Researcher: The target is a putative PX domain-containing protein from Hamiltosporidium. The site is a mostly helical surface bordered by a strand and a loop, and the binder is a nanobody.

Target sequence: MTNSDIFEISIQKHIYLPEKNCTVYEIVCITNSDHFEKCHSRVLRRYSEFRALHYKMKKDIPALPQFPSKCLNRLNYNVVQERHYMLNAYIKYLGELFFEKKNFNEKWAKCFVEFITNSEYKIK

Starting binder: QVKLQQSGGGLVQPGGSLRLSCAASESISSLNRVGWYRQAPGNQRELVATIFGSFGTTYADSVKGRFTISRDNAKNTVYLQMNNLEPGDTAVYYCNLRVYIPGSPNPDYWGQGTQVTVSS

Modeller: All structures and effects here come from computation, not experiment. Numbering runs sequentially along each chain, without an antibody scheme.

Researcher: Take R33->K, T50->W and F52->I in the binder. R33 in CDR1 lies against target Y93 and salt-bridges E96. In CDR2, F52 touches target A89 and Y93, while T50 has no steady partner. What outcome would you anticipate?

Modeller: A predicted decline, with no reliable pose. Shortening both side chains beside target Y93 may loosen the fit, though the bulky tryptophan could also be responsible.

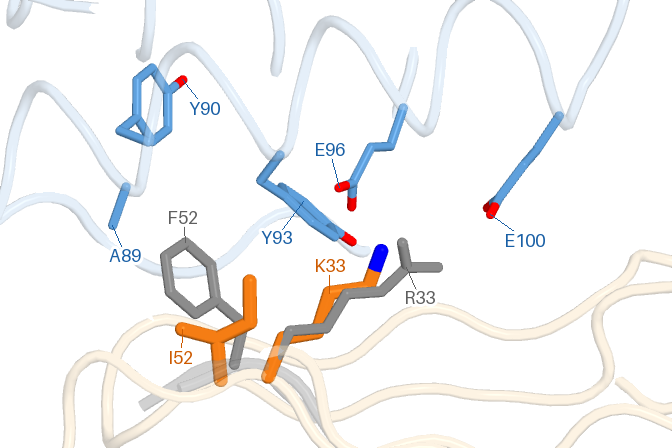
F52->I and R33->K overlaid on the earlier pose near target A89, Y93 and E96, with old side chains gray, new ones orange and target residues blue. Dashes in these pictures mark polar contacts in a single prediction; a bond that most other predictions lack is treated as absent in the text.

Researcher: How do F55->Y, T58->D and R98->Y change binding? In CDR2, F55 nestles among target P65, F67, P68, M86 and Y90, and T58 grazes A63 and L64. R98 in CDR3 salt-bridges target E96.

Modeller: They are predicted to erode it, leaving the pose uncertain. Losing a charge pair or pushing a hydroxyl into a greasy patch could explain that. The starting design stays.

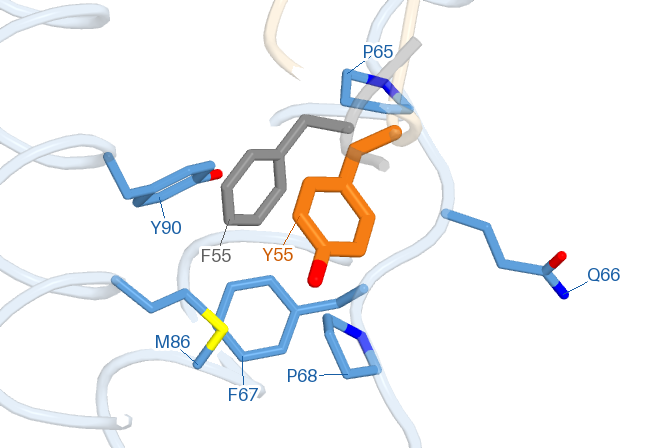
F55->Y overlaid on the earlier pose near target P65, F67, M86 and Y90.

Researcher: Assume T58->D comes with S30->L and I101->L instead. Binder S30 has no stable contact, and I101 only brushes target N88 and K92. Is binding predicted to drop?

Modeller: No, it's predicted to rise, and all three swaps are kept. D58 salt-bridges target K101, and the L101 backbone hydrogen-bonds to target N88, both plausible contributors. L30 finds no partner. Binder L31 gains target A89, while binder P102 loses N88.

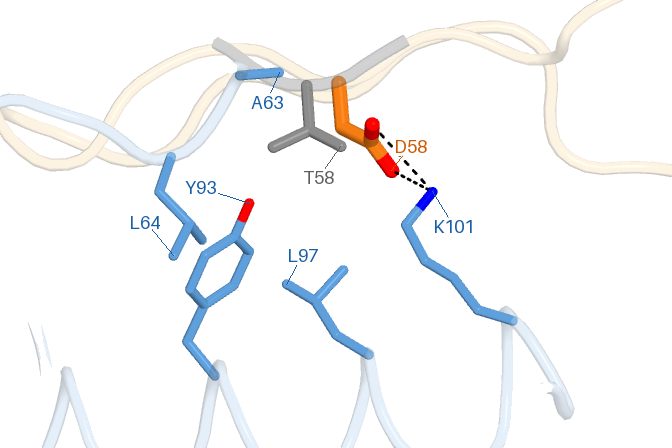
T58->D with target A63, L64 and K101.

Researcher: Were the binder to carry F55->Y and R98->K, how would it fare against the best design so far? There, F55 only skims target A63 and Q66, while R98 rests on target E96 and salt-bridges it.

Modeller: Likely worse, by the prediction. Y55 has no steady contact, K98 touches E96 without the salt bridge, and binder F52 loses target A89. The missing charge pair may matter.

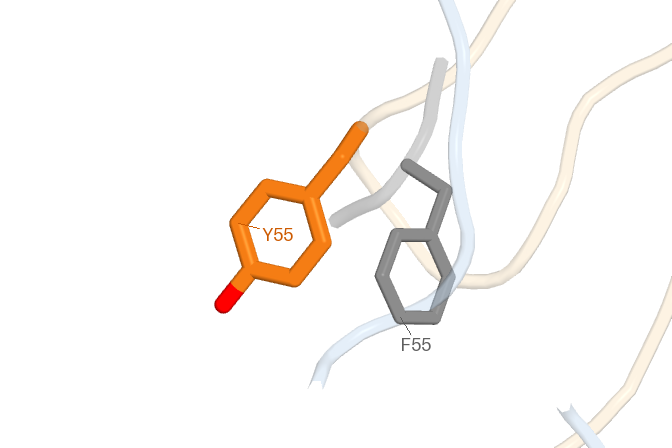
F55->Y, with the old binder overlaid on the new pose.

Researcher: So if I introduce R98->K with V99->I and P107->L, does binding go down? Of these CDR3 residues, only R98 steadily touches the target, at E96.

Modeller: Yes, predicted binding drops. K98 again lacks the salt bridge, a possible cause, and I99 and L107 make no lasting contact. Binder Y37 gains a hydrogen bond to target E100, but binder L31 loses A89.

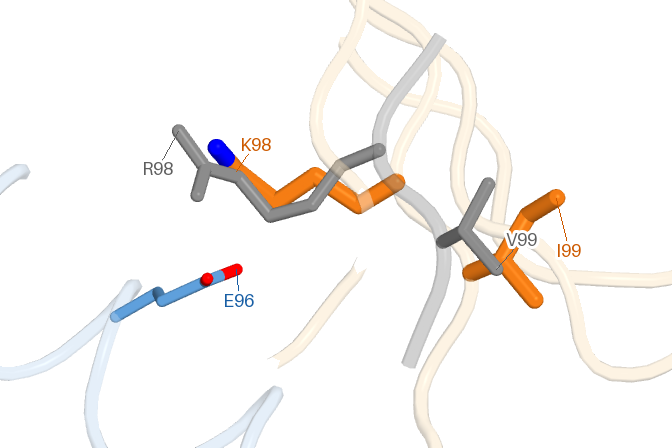
R98->K and V99->I with target E96.

Researcher: What would you anticipate from R33->N and L101->M? R33 now pairs with target E96 and E100 while touching Y93, and the L101 backbone bonds to target N88.

Modeller: A large predicted decline, without a dependable pose. Asparagine is short and neutral, so it probably cannot replace an arginine spanning two carboxylates.

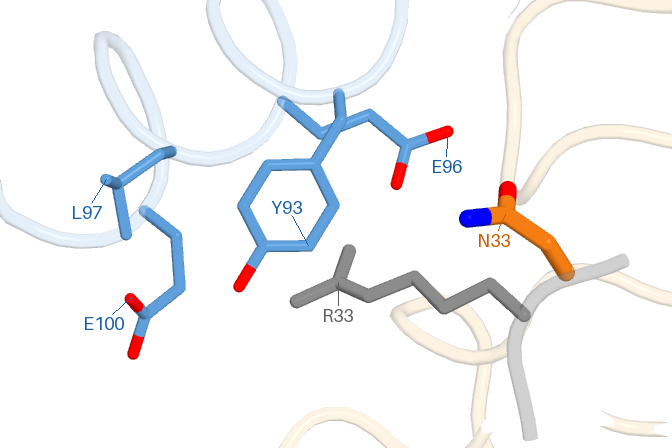
R33->N with target Y93, E96 and E100.

Researcher: Explain how F52->V, S54->A, R98->K and D108->E change binding. F52 contacts target A89 and Y93, R98 pairs with target E96, and the other two lack steady partners.

Modeller: They boost predicted binding, and all four carry forward. V52 keeps Y93, A54 grazes target P65, and E108 stays unengaged. K98 now salt-bridges both target E96 and E100, so lysine's behaviour seems to depend on its surroundings. Binder F55 gains target A89 and Y93, perhaps because valine leaves it room, though no swap is isolated.

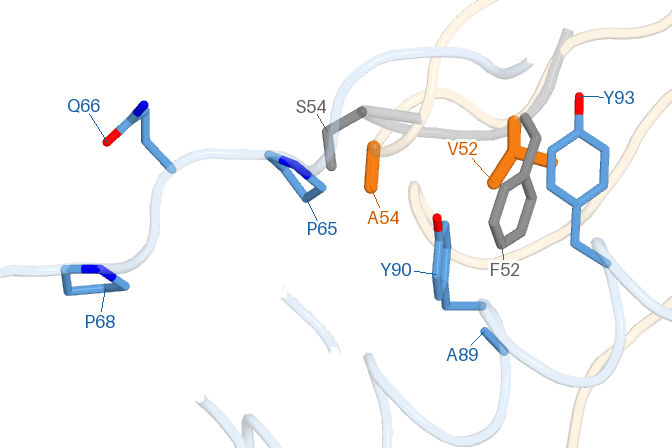
F52->V and S54->A with target P65, A89 and Y93.

Researcher: Assume L31->Q and G56->L. L31 in CDR1 sits against target Y85, M86 and A89, while G56 has no regular contact. Is binding predicted to drop?

Modeller: Yes, it's predicted to drop sharply, and the pose is unresolved. Glutamine may be too polar for that hydrophobic patch, or CDR2 may need glycine's flexibility.

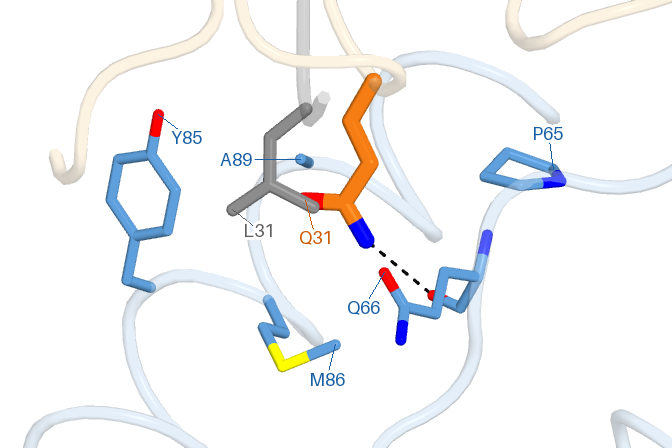
L31->Q with target Y85, M86 and A89.

Researcher: How would a design with A54->I, D58->G, Y100->W and L101->V fare? A54 brushes target P65, D58 pairs with target K101, and L101 bonds to target N88. Y100 in CDR3 lies across target A89, K92, Y93 and E96, hydrogen-bonding to E96.

Modeller: It's expected to fare far worse than the best design so far, with no trustworthy pose. Glycine cannot form the salt bridge, and tryptophan is larger than tyrosine and lacks its hydroxyl. Either could hurt.

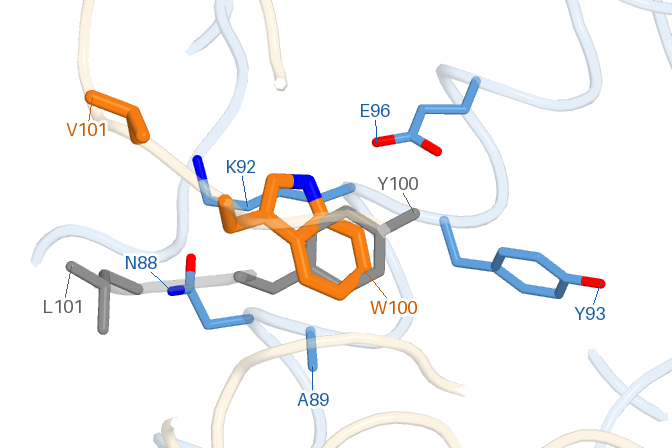
Y100->W and L101->V with target N88, K92, Y93 and E96.

Researcher: If I introduce Y100->K, L101->W and P102->Q, does binding go down? Y100 and L101 hold those same contacts, and P102 leans on target Y85.

Modeller: Yes, computed binding falls steeply, and no clear pose emerges. Lysine gives up the ring and could bring a positive charge near target K92, though the neighbouring swaps may also distort the loop.

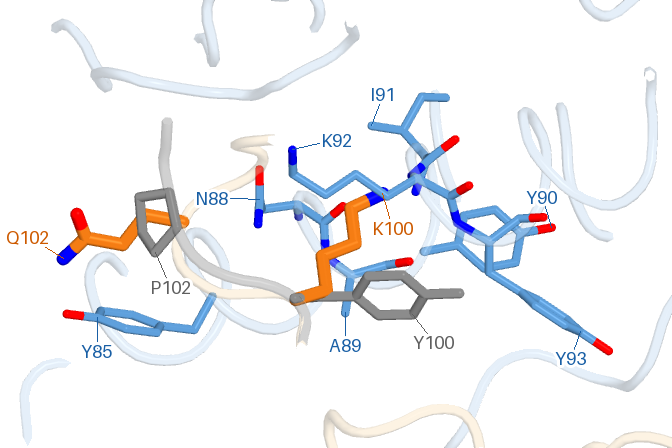
Y100->K and P102->Q overlaid on the earlier pose near target Y85, N88, K92 and Y93.

Researcher: What do you anticipate for L31->F and L101->Q? The first leucine covers target Y85, M86 and A89, and the second bonds to target N88.

Modeller: A large predicted decline, with the placement uncertain. Glutamine could in principle keep a backbone bond, so the ring at 31 may be too bulky, but the two effects can't be separated.

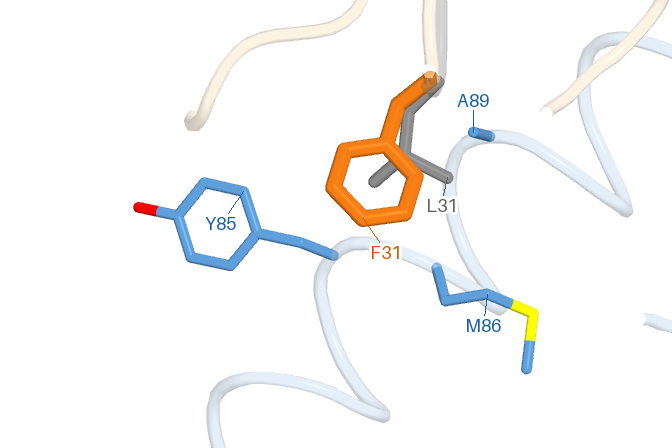
L31->F overlaid on the earlier pose near target Y85, M86 and A89.

Researcher: How do R33->I, D58->Y, Y100->W and L101->H change binding? R33 and D58 supply salt bridges to target E96, E100 and K101, while Y100 and L101 hydrogen-bond to target E96 and N88.

Modeller: They severely erode predicted binding and leave no convincing pose. Removing two charged partners while enlarging the central ring probably disrupts too much.

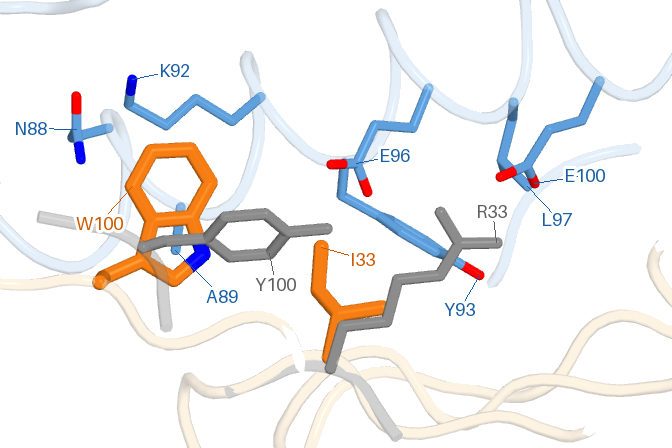
Y100->W and R33->I overlaid on the earlier pose near target K92, Y93, E96 and E100.

Researcher: Assume L31->H, A54->L and Y59->H. L31 occupies the patch around target M86, while A54 and Y59 lightly touch target P65 and K101, respectively. Is a drop predicted?

Modeller: Yes, a large one is predicted, without a settled pose. Histidine, like glutamine and phenylalanine, may fit that patch less well than leucine, although each comes with other swaps.

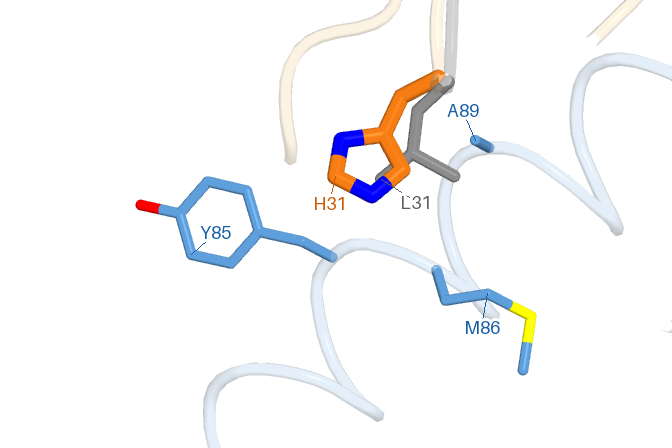
L31->H overlaid on the earlier pose near target Y85, M86 and A89.

Researcher: Were the binder to carry N32->D in CDR1 and P107->L in CDR3, how would it fare? Neither old residue steadily touches the target.

Modeller: It's predicted to beat the best design so far, and both swaps stay. Neither new residue makes a steady contact, so the effect may come through loop shape. Binder G103 gains a backbone-to-backbone hydrogen bond with I11 in the target's strand, and binder P102 regains target N88. Binder D58 also ends up near the like-charged target E100.

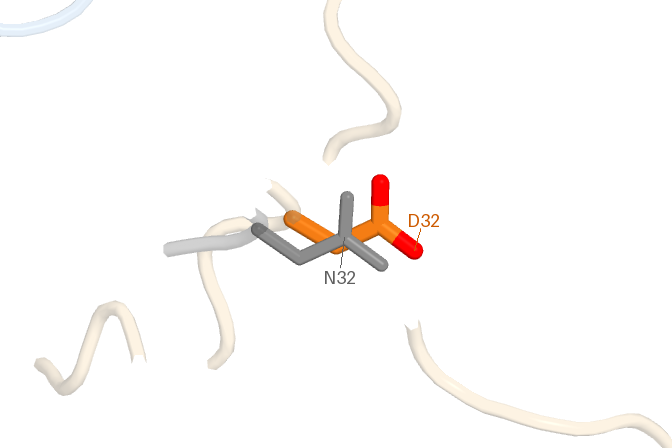
N32->D in the binder.

Researcher: If I introduce V52->T, P102->T and G103->N, does binding go down? V52 touches target Y93, P102 rests on target H84, Y85 and N88, and G103 bonds to target I11.

Modeller: Yes, modelled binding drops greatly, and the pose is unreliable. Rigid proline followed by flexible glycine may shape the turn that reaches the strand. Threonine at 52 also adds polarity beside Y93.

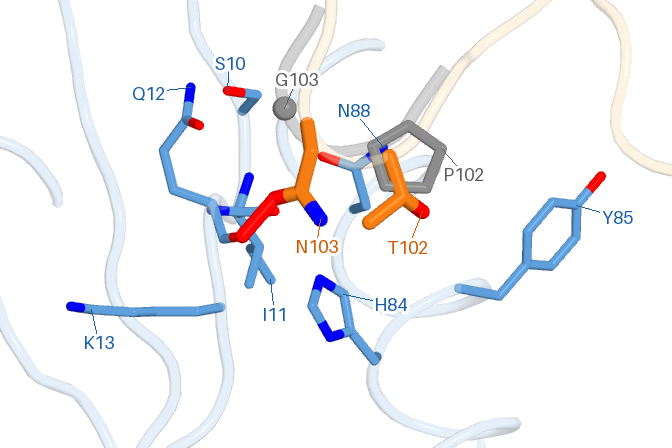
P102->T and G103->N with target I11, H84, Y85 and N88.

Researcher: What would you anticipate from D58->N, Y100->R, P102->F and G103->L? D58 pairs with target K101, Y100 and P102 lie along the target's helix, and G103 reaches target I11.

Modeller: A large predicted decline, with no firm pose. Arginine at 100, like lysine, may be repelled by target K92, but losing the charge pair or altering the turn could matter as much.

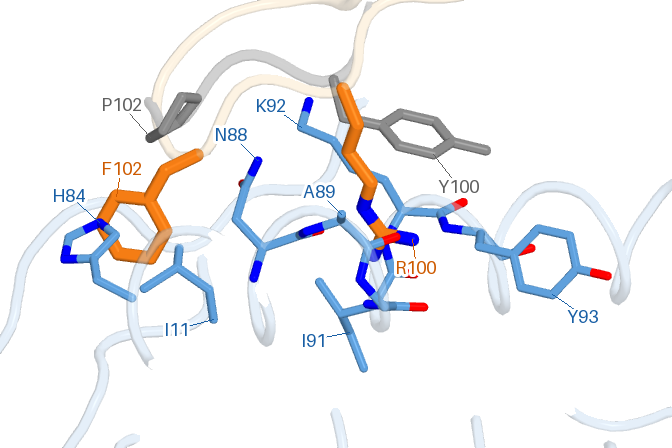
Y100->R and P102->F overlaid on the earlier pose near target I11, H84, N88 and K92.

Researcher: Explain how R33->N, G103->S, S104->R and N106->H change binding. R33 holds target Y93, E96 and E100, and G103 holds target I11. N106 and the S104 backbone hydrogen-bond to target K92.

Modeller: They are predicted to erode it badly, leaving the placement in doubt. The R33 salt bridges are again a plausible loss, and arginine at 104 may sit poorly beside target K92.

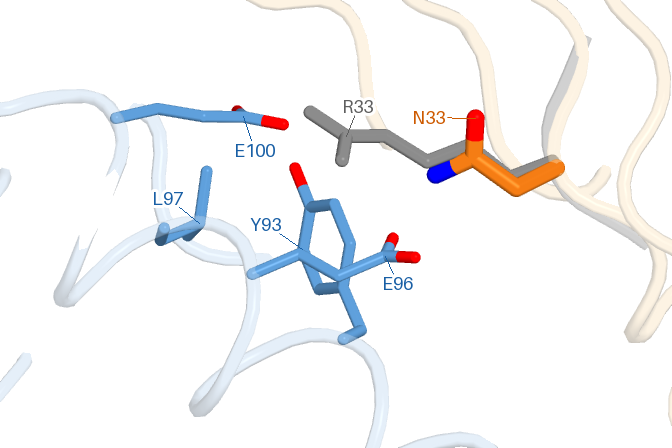
R33->N overlaid on the earlier pose near target Y93, E96 and E100.

Researcher: Assume F55->M and P102->L. F55 sits among target P65, A89, Y90 and Y93, and P102 against target H84, Y85 and N88. Is binding predicted to drop?

Modeller: Yes, it's predicted to drop a long way. The pose shifts, and M55 merely grazes target A63. L102 keeps proline's partners, but binder G103 loses target I11, and binder D58 leaves target E100. Lost aromatic packing and a changed turn are both plausible causes.

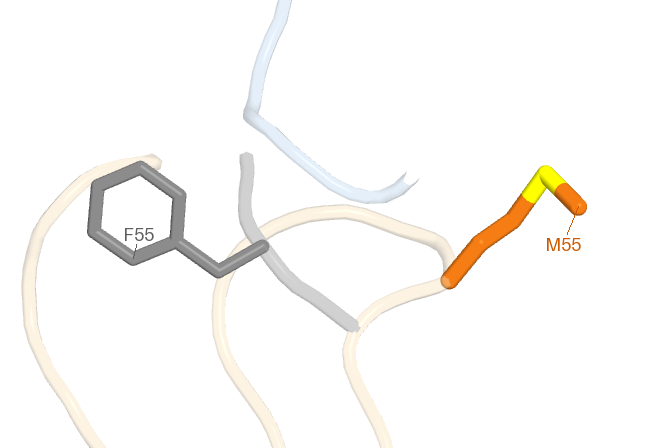
F55->M, with the old binder overlaid on the new pose.

Researcher: Which design is best overall?

Modeller: The one carrying S30->L, N32->D, F52->V, S54->A, T58->D, R98->K, I101->L, P107->L and D108->E. It is predicted to bind far better than the start, with a confidently modelled interface.

Final binder: QVKLQQSGGGLVQPGGSLRLSCAASESISLLDRVGWYRQAPGNQRELVATIVGAFGTDYADSVKGRFTISRDNAKNTVYLQMNNLEPGDTAVYYCNLKVYLPGSPNLEYWGQGTQVTVSS

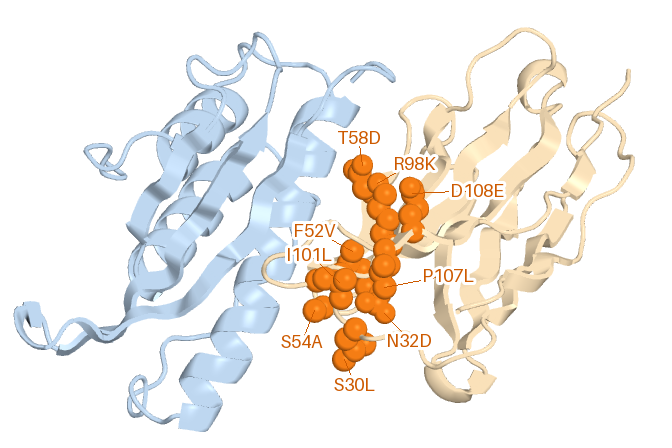
The final complex, with the target pale blue, the binder pale orange and side chains that differ from the start as orange spheres.

Researcher: What does this target want from a binder?

Modeller: The swaps come in groups, so individual preferences are inferences. The predictions favor hydrophobic cover over the target's helix from Y85 to Y93, using binder leucine at 31, compact valine at 52, phenylalanine at 55 and tyrosine at 100, which also hydrogen-bonds to target E96.

Beside that patch, they favor complementary charges: binder arginine at 33 facing target E96 and E100, a positive residue at 98 that reaches E96, and aspartate at 58 facing target K101. In CDR3, they favor keeping P102 and G103 to reach target I11, along with the loop's hydrogen bonds to target N88 and K92.

They disfavor designs that remove those salt bridges, put a polar or aromatic residue at binder position 31, replace the rings at 55 or 100, or alter the proline-glycine pair.